Scientist: The target is a WYL domain-containing protein from Pirellulaceae: MNRIKSSQQASSRSHAISRVRQQVSKAMRDPDRWVIRITYRDADGVVTDRRVSPTRWKNDYLFRALCTGRGDHRQFDIRRIESIKLDNAADVLMHEGVIKK

The starting nanobody, numbered sequentially, is: QVQLQESGGGLVQAGGSLRLSCAASGSIYRILAMGWYRQAPGKEREFVAGISRSGIAIYADSVKGRFTISRDNAKNTVYLQMNSLKPEDTAVYYCAVFAIRRSSSGSTLSGLDFYWGQGTQVTVSS

Modelled complex:
């Protein structure tokens, strides 16, 4: 009985990670249409909202993406993503383009 | 490294039409979306229209049916056809792009960000 509850929780987490992988891969395959909006927990436990354009996988868990703001490619661990949504690139311009120079 | 050049603004009577253009140049890898914002005196800058690289267009409610956005991906240029203009359309119109920039060497991707033009004045008289 105790192993069934632990196994169900491990299975639910595995399904969540698999769904994130599918969403990242979808955006990576069609970057003209999709970016992803994620909430991401770093190693220090700080959660931030990010909008990113995934470019390639490094392994089963790590992918590289271009993130809004300054800098080069950044690496993300799908196990640290707490929420994910595909956004149309035109919607990004509508919602995040209000900042003046 | 990314430059936006707007054109096509001016003075027009109510009910008239104008066509704005904005060409993007510089160290550009890919423009994911292009669009227009406007700012009237004493007001906050507001979204007007945007179009993705795949051609999906989005409009503010106040301009739907009167304005049409389009883009030419080969020329990195976005257009805004403004018909049935009203005095309340008077504003500085800013081109905006959401794009991936190349590095100075041109061989790597440098960043994903928003870029803005200098603006072009549109004045609609009664």
């Amino acid at each position: 009985m105790n192993r069934i509850k632990s196994s169900q929780q491990a299975s639910s987490r595995s399904h969540a990670i698999s769904r994130v992988r599918q969403q990242v891969s979808k955006a990576m395959r069609d970057p003209d249409r999709w970016v992803i909006r994620i909430t991401y927990r770093d190693a220090d436990g700080v959660v931030t909202d990010r909008r990113v354009s995934p470019t390639r996988w490094k392994n089963d868990y790590l992918f590289r993406a271009l993130c809004t703001g300054r800098g080069d490619h950044r690496q993300f661990d799908i196990r640290r993503i707490e929420s994910i949504k595909l956004d149309n690139a035109a919607d990004v311009l509508m919602h995040e383009g209000v900042i003046k120079k | 490294q990314v430059q936006l050049q707007e054109s096509g603004g001016g003075l027009v009577q109510a009910g008239g039409s104008l066509r704005l253009s904005c060409a993007a140049s510089g160290s550009i890898y890919r423009i994911l979306a292009m669009g227009w914002y406007r700012q009237a005196p004493g007001k906050e800058r507001e979204f007007v229209a945007g179009i993705s690289r795949s051609g999906i267009a989005i409009y503010a409610d106040s301009v739907k049916g009167r304005f049409t956005i389009s883009r030419d991906n080969a020329k990195n240029t976005v257009y805004l056809q403004m018909n049935s203009l009203k005095p309340e359309d008077t504003a500085v119109y800013y081109c905006a792009v959401f794009a991936i920039r190349r590095s100075s060497s041109g061989s790597t991707l440098s960043g994903l960000d928003f870029y803005w033009g200098q603006g072009t004045q549109v004045t609609v008289s009664s």

Colleague: Every structure and binding outcome here is computed, with none measured.

Scientist: The first step is I56S with L112A. Binder I56 in CDR2 rests against target N88, and L112 in CDR3 against target L66 and T68. Does shortening both improve binding?

Colleague: No, predicted binding is worse, and no reliable complex emerges. Both substitutions remove nonpolar surface, which may loosen the fit. The starting design remains the baseline.

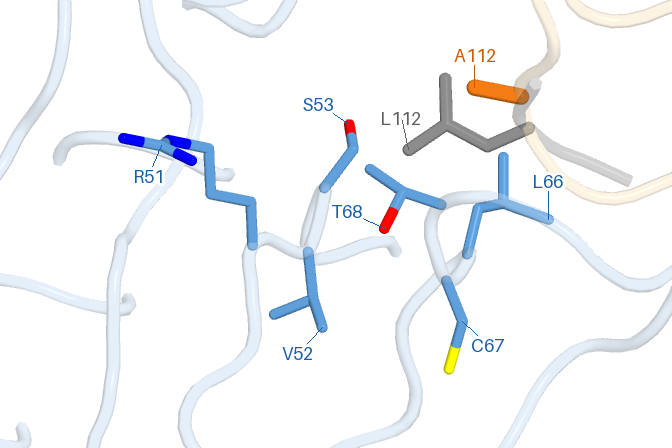
Binder L112A near target L66, C67 and T68, with the old side chain gray, the new one orange and target residues blue. In every panel, a dashed line is a polar contact in that particular model; the text follows the consensus of the predictions, so the two can differ.

Scientist: Are G35D and I58V favourable? Binder G35 grazes target L93, while I58 lies against target A90, D91 and M94.

Colleague: No, the prediction is unfavourable, with the binder's placement uncertain. Aspartate may be burying a charge beside a leucine, and valine offers the helix less surface.

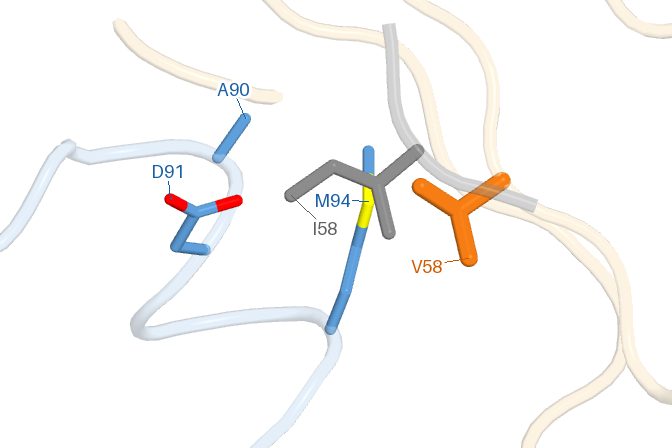
Binder I58V beside target A90, D91 and M94.

Scientist: Next come A33I, A96D and F114L. Binder A33 contacts target A89 and L93, A96 brushes L93, and F114 covers V92, L93 and E96. Does this variant outperform the baseline?

Colleague: No, it is predicted to underperform and has no dependable pose. All three surround target L93, where added charge or crowding could be costly.

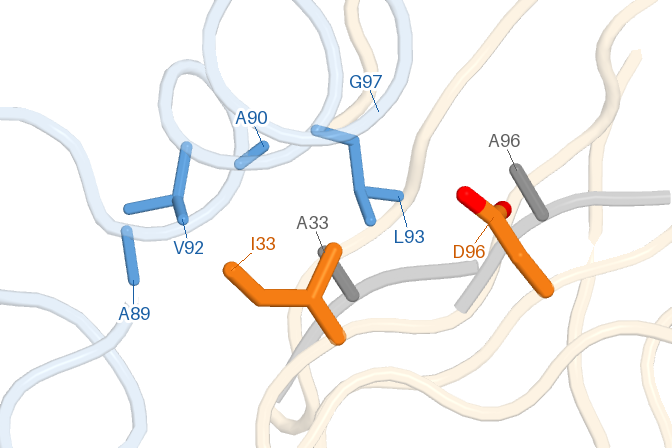
Binder A33I and A96D near target A89, V92 and L93.

Scientist: Do I56T and F114H make a better binder, replacing the side chains on target N88 and V92, L93 and E96?

Colleague: No, they are on par in the predictions, so the baseline stays. Binder T56 lightly touches target R33, N88 and A90, and H114 skims V92, L93 and V98. Neither original side chain seems indispensable.

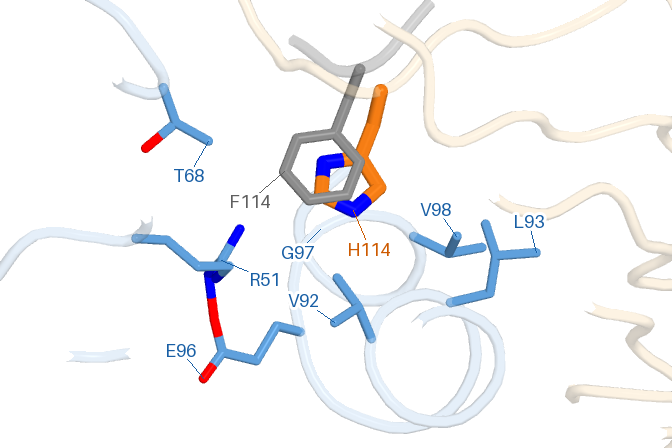
Binder F114H beside target V92, L93, E96 and V98.

Scientist: In CDR3, F98 meets target T68 and V92, and I100 meets target L66. Does F98L with I100L gain binding?

Colleague: No, it is expected to lose binding, and its docking is unresolved. Both positions stay hydrophobic, so shape may matter here.

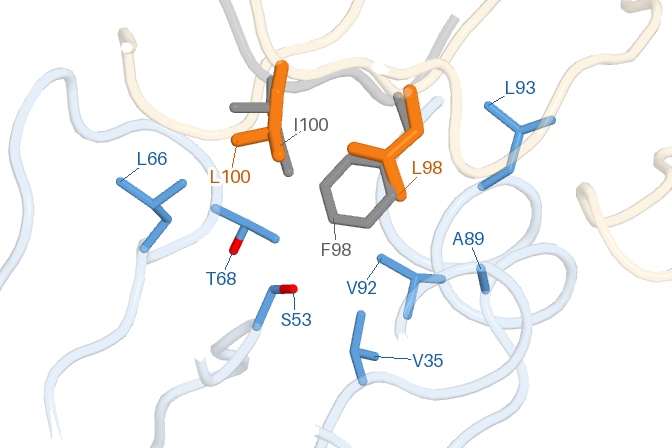
Binder F98L and I100L near target L66, T68 and V92.

Scientist: I56S, I58M and I100L change the residues against target N88, the helix around A90, and L66. Keep or toss?

Colleague: Toss; modelled binding worsens, with no convincing arrangement. I56S and I100L have each appeared in a weaker variant already, so I can't single out the methionine.

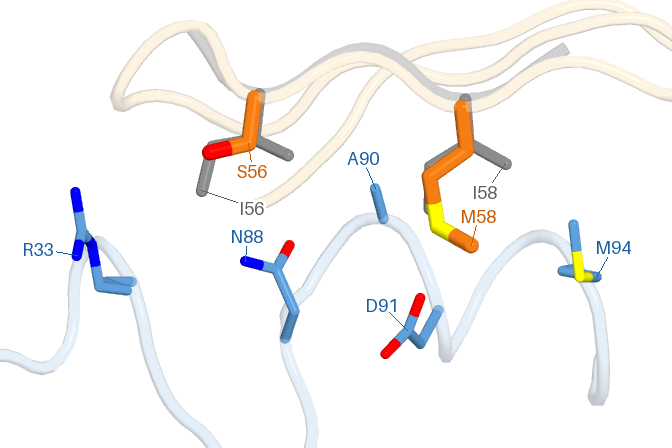
Binder I56S and I58M near target N88, A90, D91 and M94.

Scientist: Do R53K, I58V and F114N improve binding? Binder R53 forms a salt bridge with target D32, and the other two lie along the target's helical stretch.

Colleague: No, computed binding drops and the pose is uncertain. Lysine keeps the charge, so reduced nonpolar coverage at 58 and 114 is one plausible explanation.

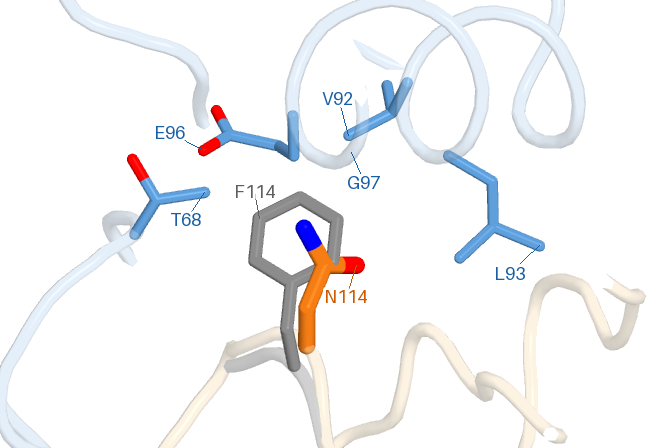
Binder F114N beside target V92, L93 and E96.

Scientist: Is combining L32E, G35L and L109I favourable? Binder L32 skims target P31, D32, V35 and A89, G35 grazes L93, and L109 leans on L66.

Colleague: No, it is predicted to be unfavourable, without a trustworthy complex. Glutamate would approach nonpolar residues and the acidic target D32, while leucine may not fit where glycine sat.

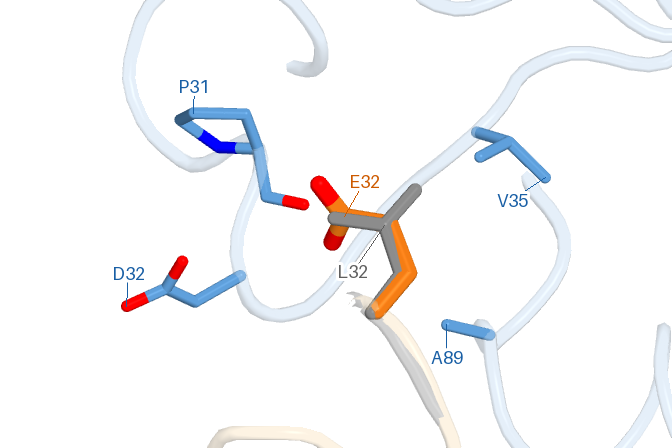
Binder L32E, overlaid on the baseline pose, near target P31, D32, V35 and A89.

Scientist: Does S110T with L112Q outperform the baseline? Binder S110 only brushes target G71 and D72, while L112 sits on L66 and T68.

Colleague: No, it underperforms in the predictions, and no clear pose forms. A polar amide probably suits target L66 less than leucine does, though threonine could contribute too.

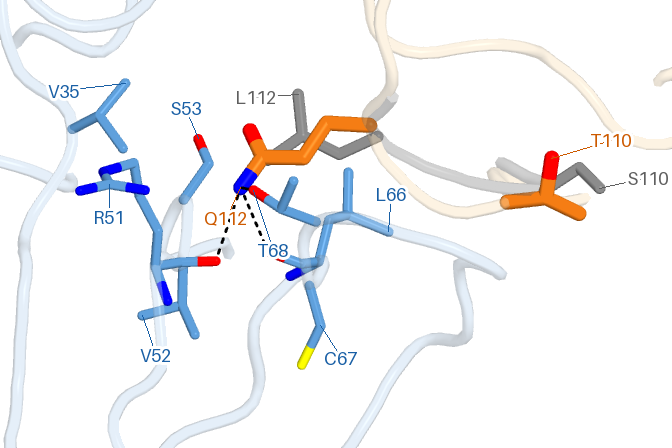
Binder S110T and L112Q near target L66, C67 and T68.

Scientist: What about A96Y and F98T? The binder's alanine just reaches target L93, and its phenylalanine contacts T68 and V92. Is that a better binder?

Colleague: No, it is a poorer predicted binder, with no settled placement. Tyrosine may crowd target L93, and threonine may be too polar beside V92.

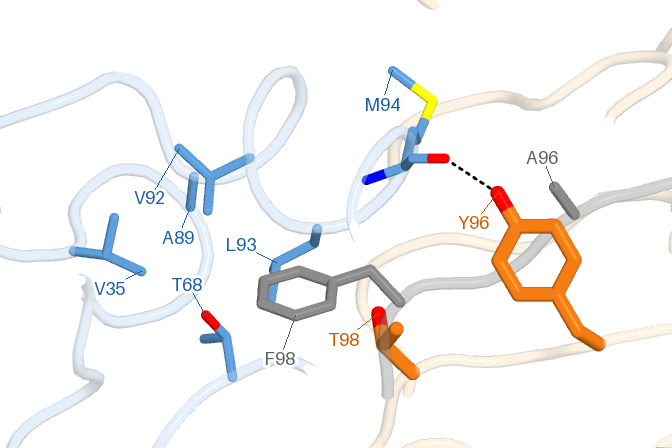
Binder A96Y and F98T near target T68, V92 and L93.

Scientist: Do I51M, L112T and F114V gain binding? Binder I51 grazes target A90, L112 contacts L66 and T68, and F114 contacts V92, L93 and E96.

Colleague: No, they are expected to lose binding, and the complex is uncertain. Every replacement of binder L112 so far accompanies a loss, which suggests leucine matters, although none is tested alone.

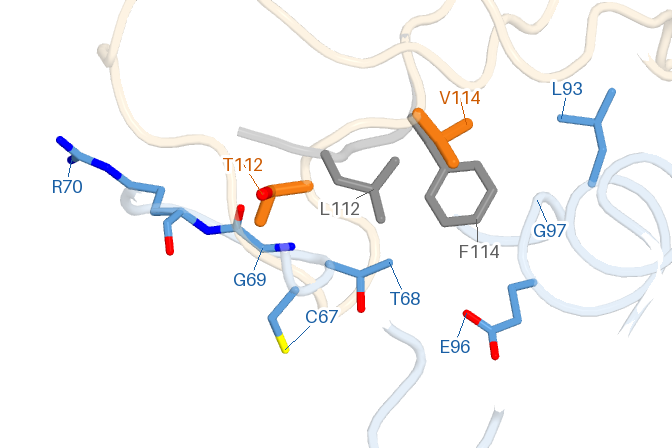
Binder L112T and F114V, overlaid on the baseline pose, near target T68, L93 and E96.

Scientist: Now M34Y and S110K. Binder M34 has slight contact with target L93, as S110 does with G71 and D72. Keep or toss?

Colleague: Either; predicted binding is about the same, and the baseline stands. Y34 still grazes target L93, and K110 brushes R70 and G71. Binder F47 gains contact with L93, while Y37 loses its hydrogen bond to the target's M94 backbone. Both substituted positions seem marginal to the interface.

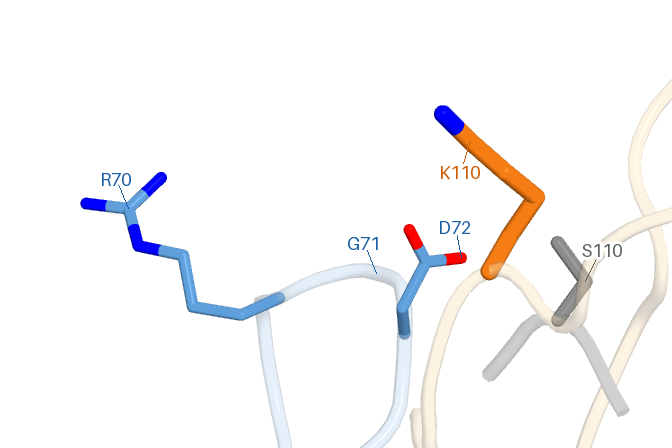
Binder S110K beside target R70, G71 and D72.

Scientist: Does F98L with I100A improve binding? Again, the original residues contact target T68 and V92, and L66, respectively.

Colleague: Yes, predicted binding rises greatly, making this the new baseline. L98 retains target V92, and A100 still reaches L66. Binder L112 gains a backbone-to-backbone hydrogen bond with target C67. Binder R30 trades its salt bridge with target D32 for contact with P31, while binder A33 loses target A89 and F114 loses V92.

The earlier F98L and I100L variant differs only at 100, so alanine clearly beats leucine in this background. Its small size may let CDR3 settle against the target strand. What F98L contributes is unresolved.

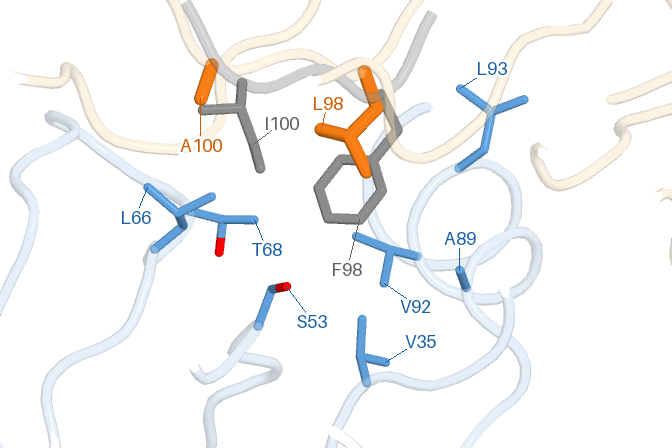
Binder F98L and I100A near target L66, T68 and V92.

Scientist: On that baseline, are L32Y, S52K and L109F favourable? Binder L32 skims target P31, V35, S53 and A89, S52 skims D32 and N88 through A90, and L109 contacts L66.

Colleague: No, the prediction is strongly unfavourable, with no credible pose, so we drop them. All three add bulk, perhaps more than the interface can accommodate.

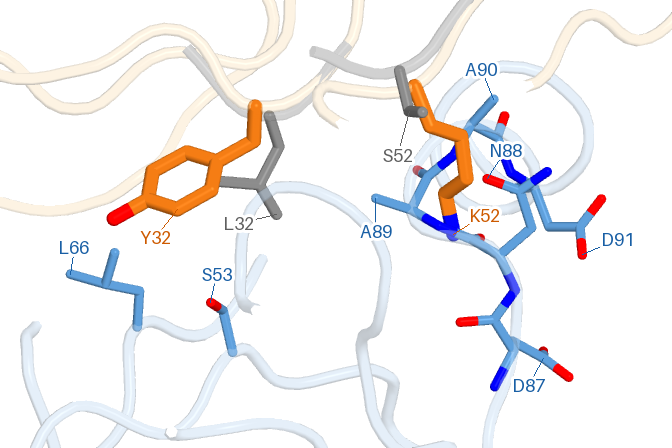
Binder L32Y and S52K, overlaid on the baseline pose, near target S53, N88, A89 and A90.

Scientist: Next are S54A and F114I. Binder S54 touches target D32 and R33, making two hydrogen bonds to the D32 backbone. F114 now lies on target L93, E96 and G97. Does this outperform the baseline?

Colleague: Yes, it is predicted to outperform and becomes the baseline. A54 keeps both contacts and the backbone-to-backbone bond, so the hydroxyl seems dispensable. I114 holds target L93 and E96, and binder I56 gains target R33. The fit may be better, but neither substitution can take the credit alone.

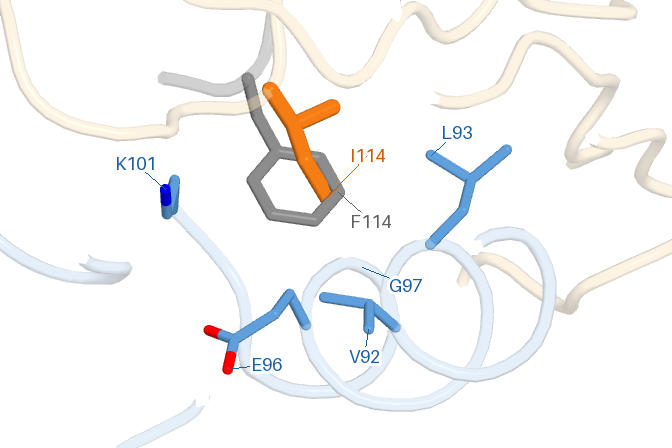
Binder F114I beside target L93, E96 and G97.

Scientist: Do A33T, R53T and D113E make a better binder? Binder A33 rests on target L93, while R53 and D113 form salt bridges with target D32 and K101.

Colleague: Yes, this is the better predicted binder, and all three carry forward. T33 keeps target L93 and hydrogen-bonds to the A89 backbone. T53 touches target D32 without a salt bridge, and E113 has no persistent contact. Binder L32 now nestles against target V35, A89 and V92, while I56 leaves N88. The new bond and closer packing may outweigh both lost bridges.

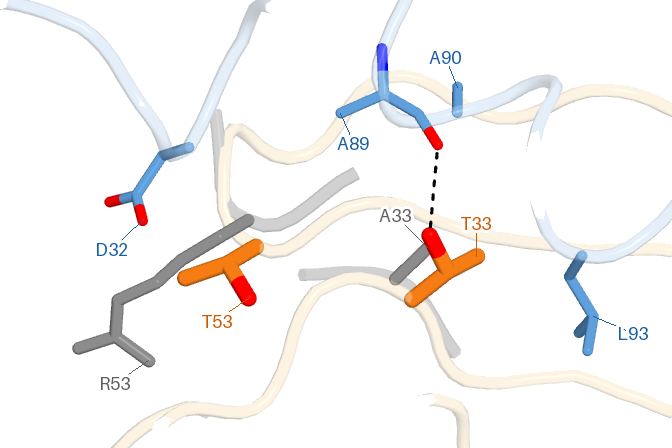
Binder A33T and R53T near target D32, A89 and L93.

Scientist: Which design is best overall?

Colleague: This one, carrying A33T, R53T, S54A, F98L, I100A, D113E and F114I. It has a confidently modelled interface and far better predicted binding than the start: QVQLQESGGGLVQAGGSLRLSCAASGSIYRILTMGWYRQAPGKEREFVAGISTAGIAIYADSVKGRFTISRDNAKNTVYLQMNSLKPEDTAVYYCAVLAARRSSSGSTLSGLEIYWGQGTQVTVSS

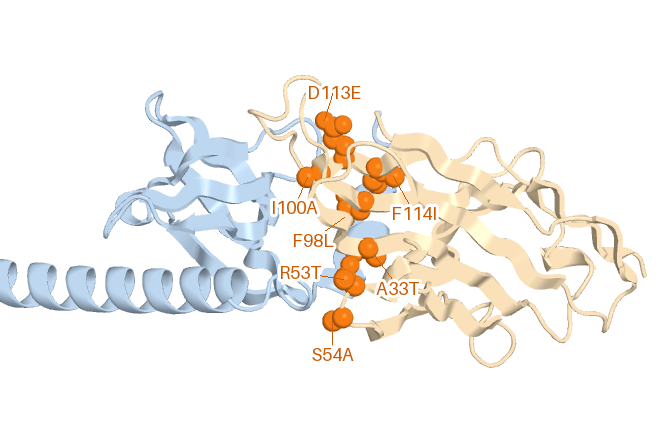
The final complex, with the target pale blue, the binder pale orange and the changed side chains as orange spheres.

Scientist: So what does this target want from a binder?

Colleague: The predictions favor closely fitted, mostly nonpolar coverage of two areas. The target's helical stretch from A89 to G97, especially L93, takes binder L32, F47, I58, L98, I114 and W116, with small residues at 52 and 96. Binder T33 and framework Y37 add hydrogen bonds to its backbone.

The target strand at L66 takes binder Y29, L109, L112 and a small alanine at 100, with the L112 backbone bonding to target C67. Beside target D32 and R33, small neutral residues at binder 53 and 54 suffice, and salt bridges appear optional.

Judging from combined substitutions, avoid charge or large side chains at binder 35 and 96, glutamate or tyrosine at 32, lysine at 52, leucine at 100, and smaller or polar replacements for I58 and L112.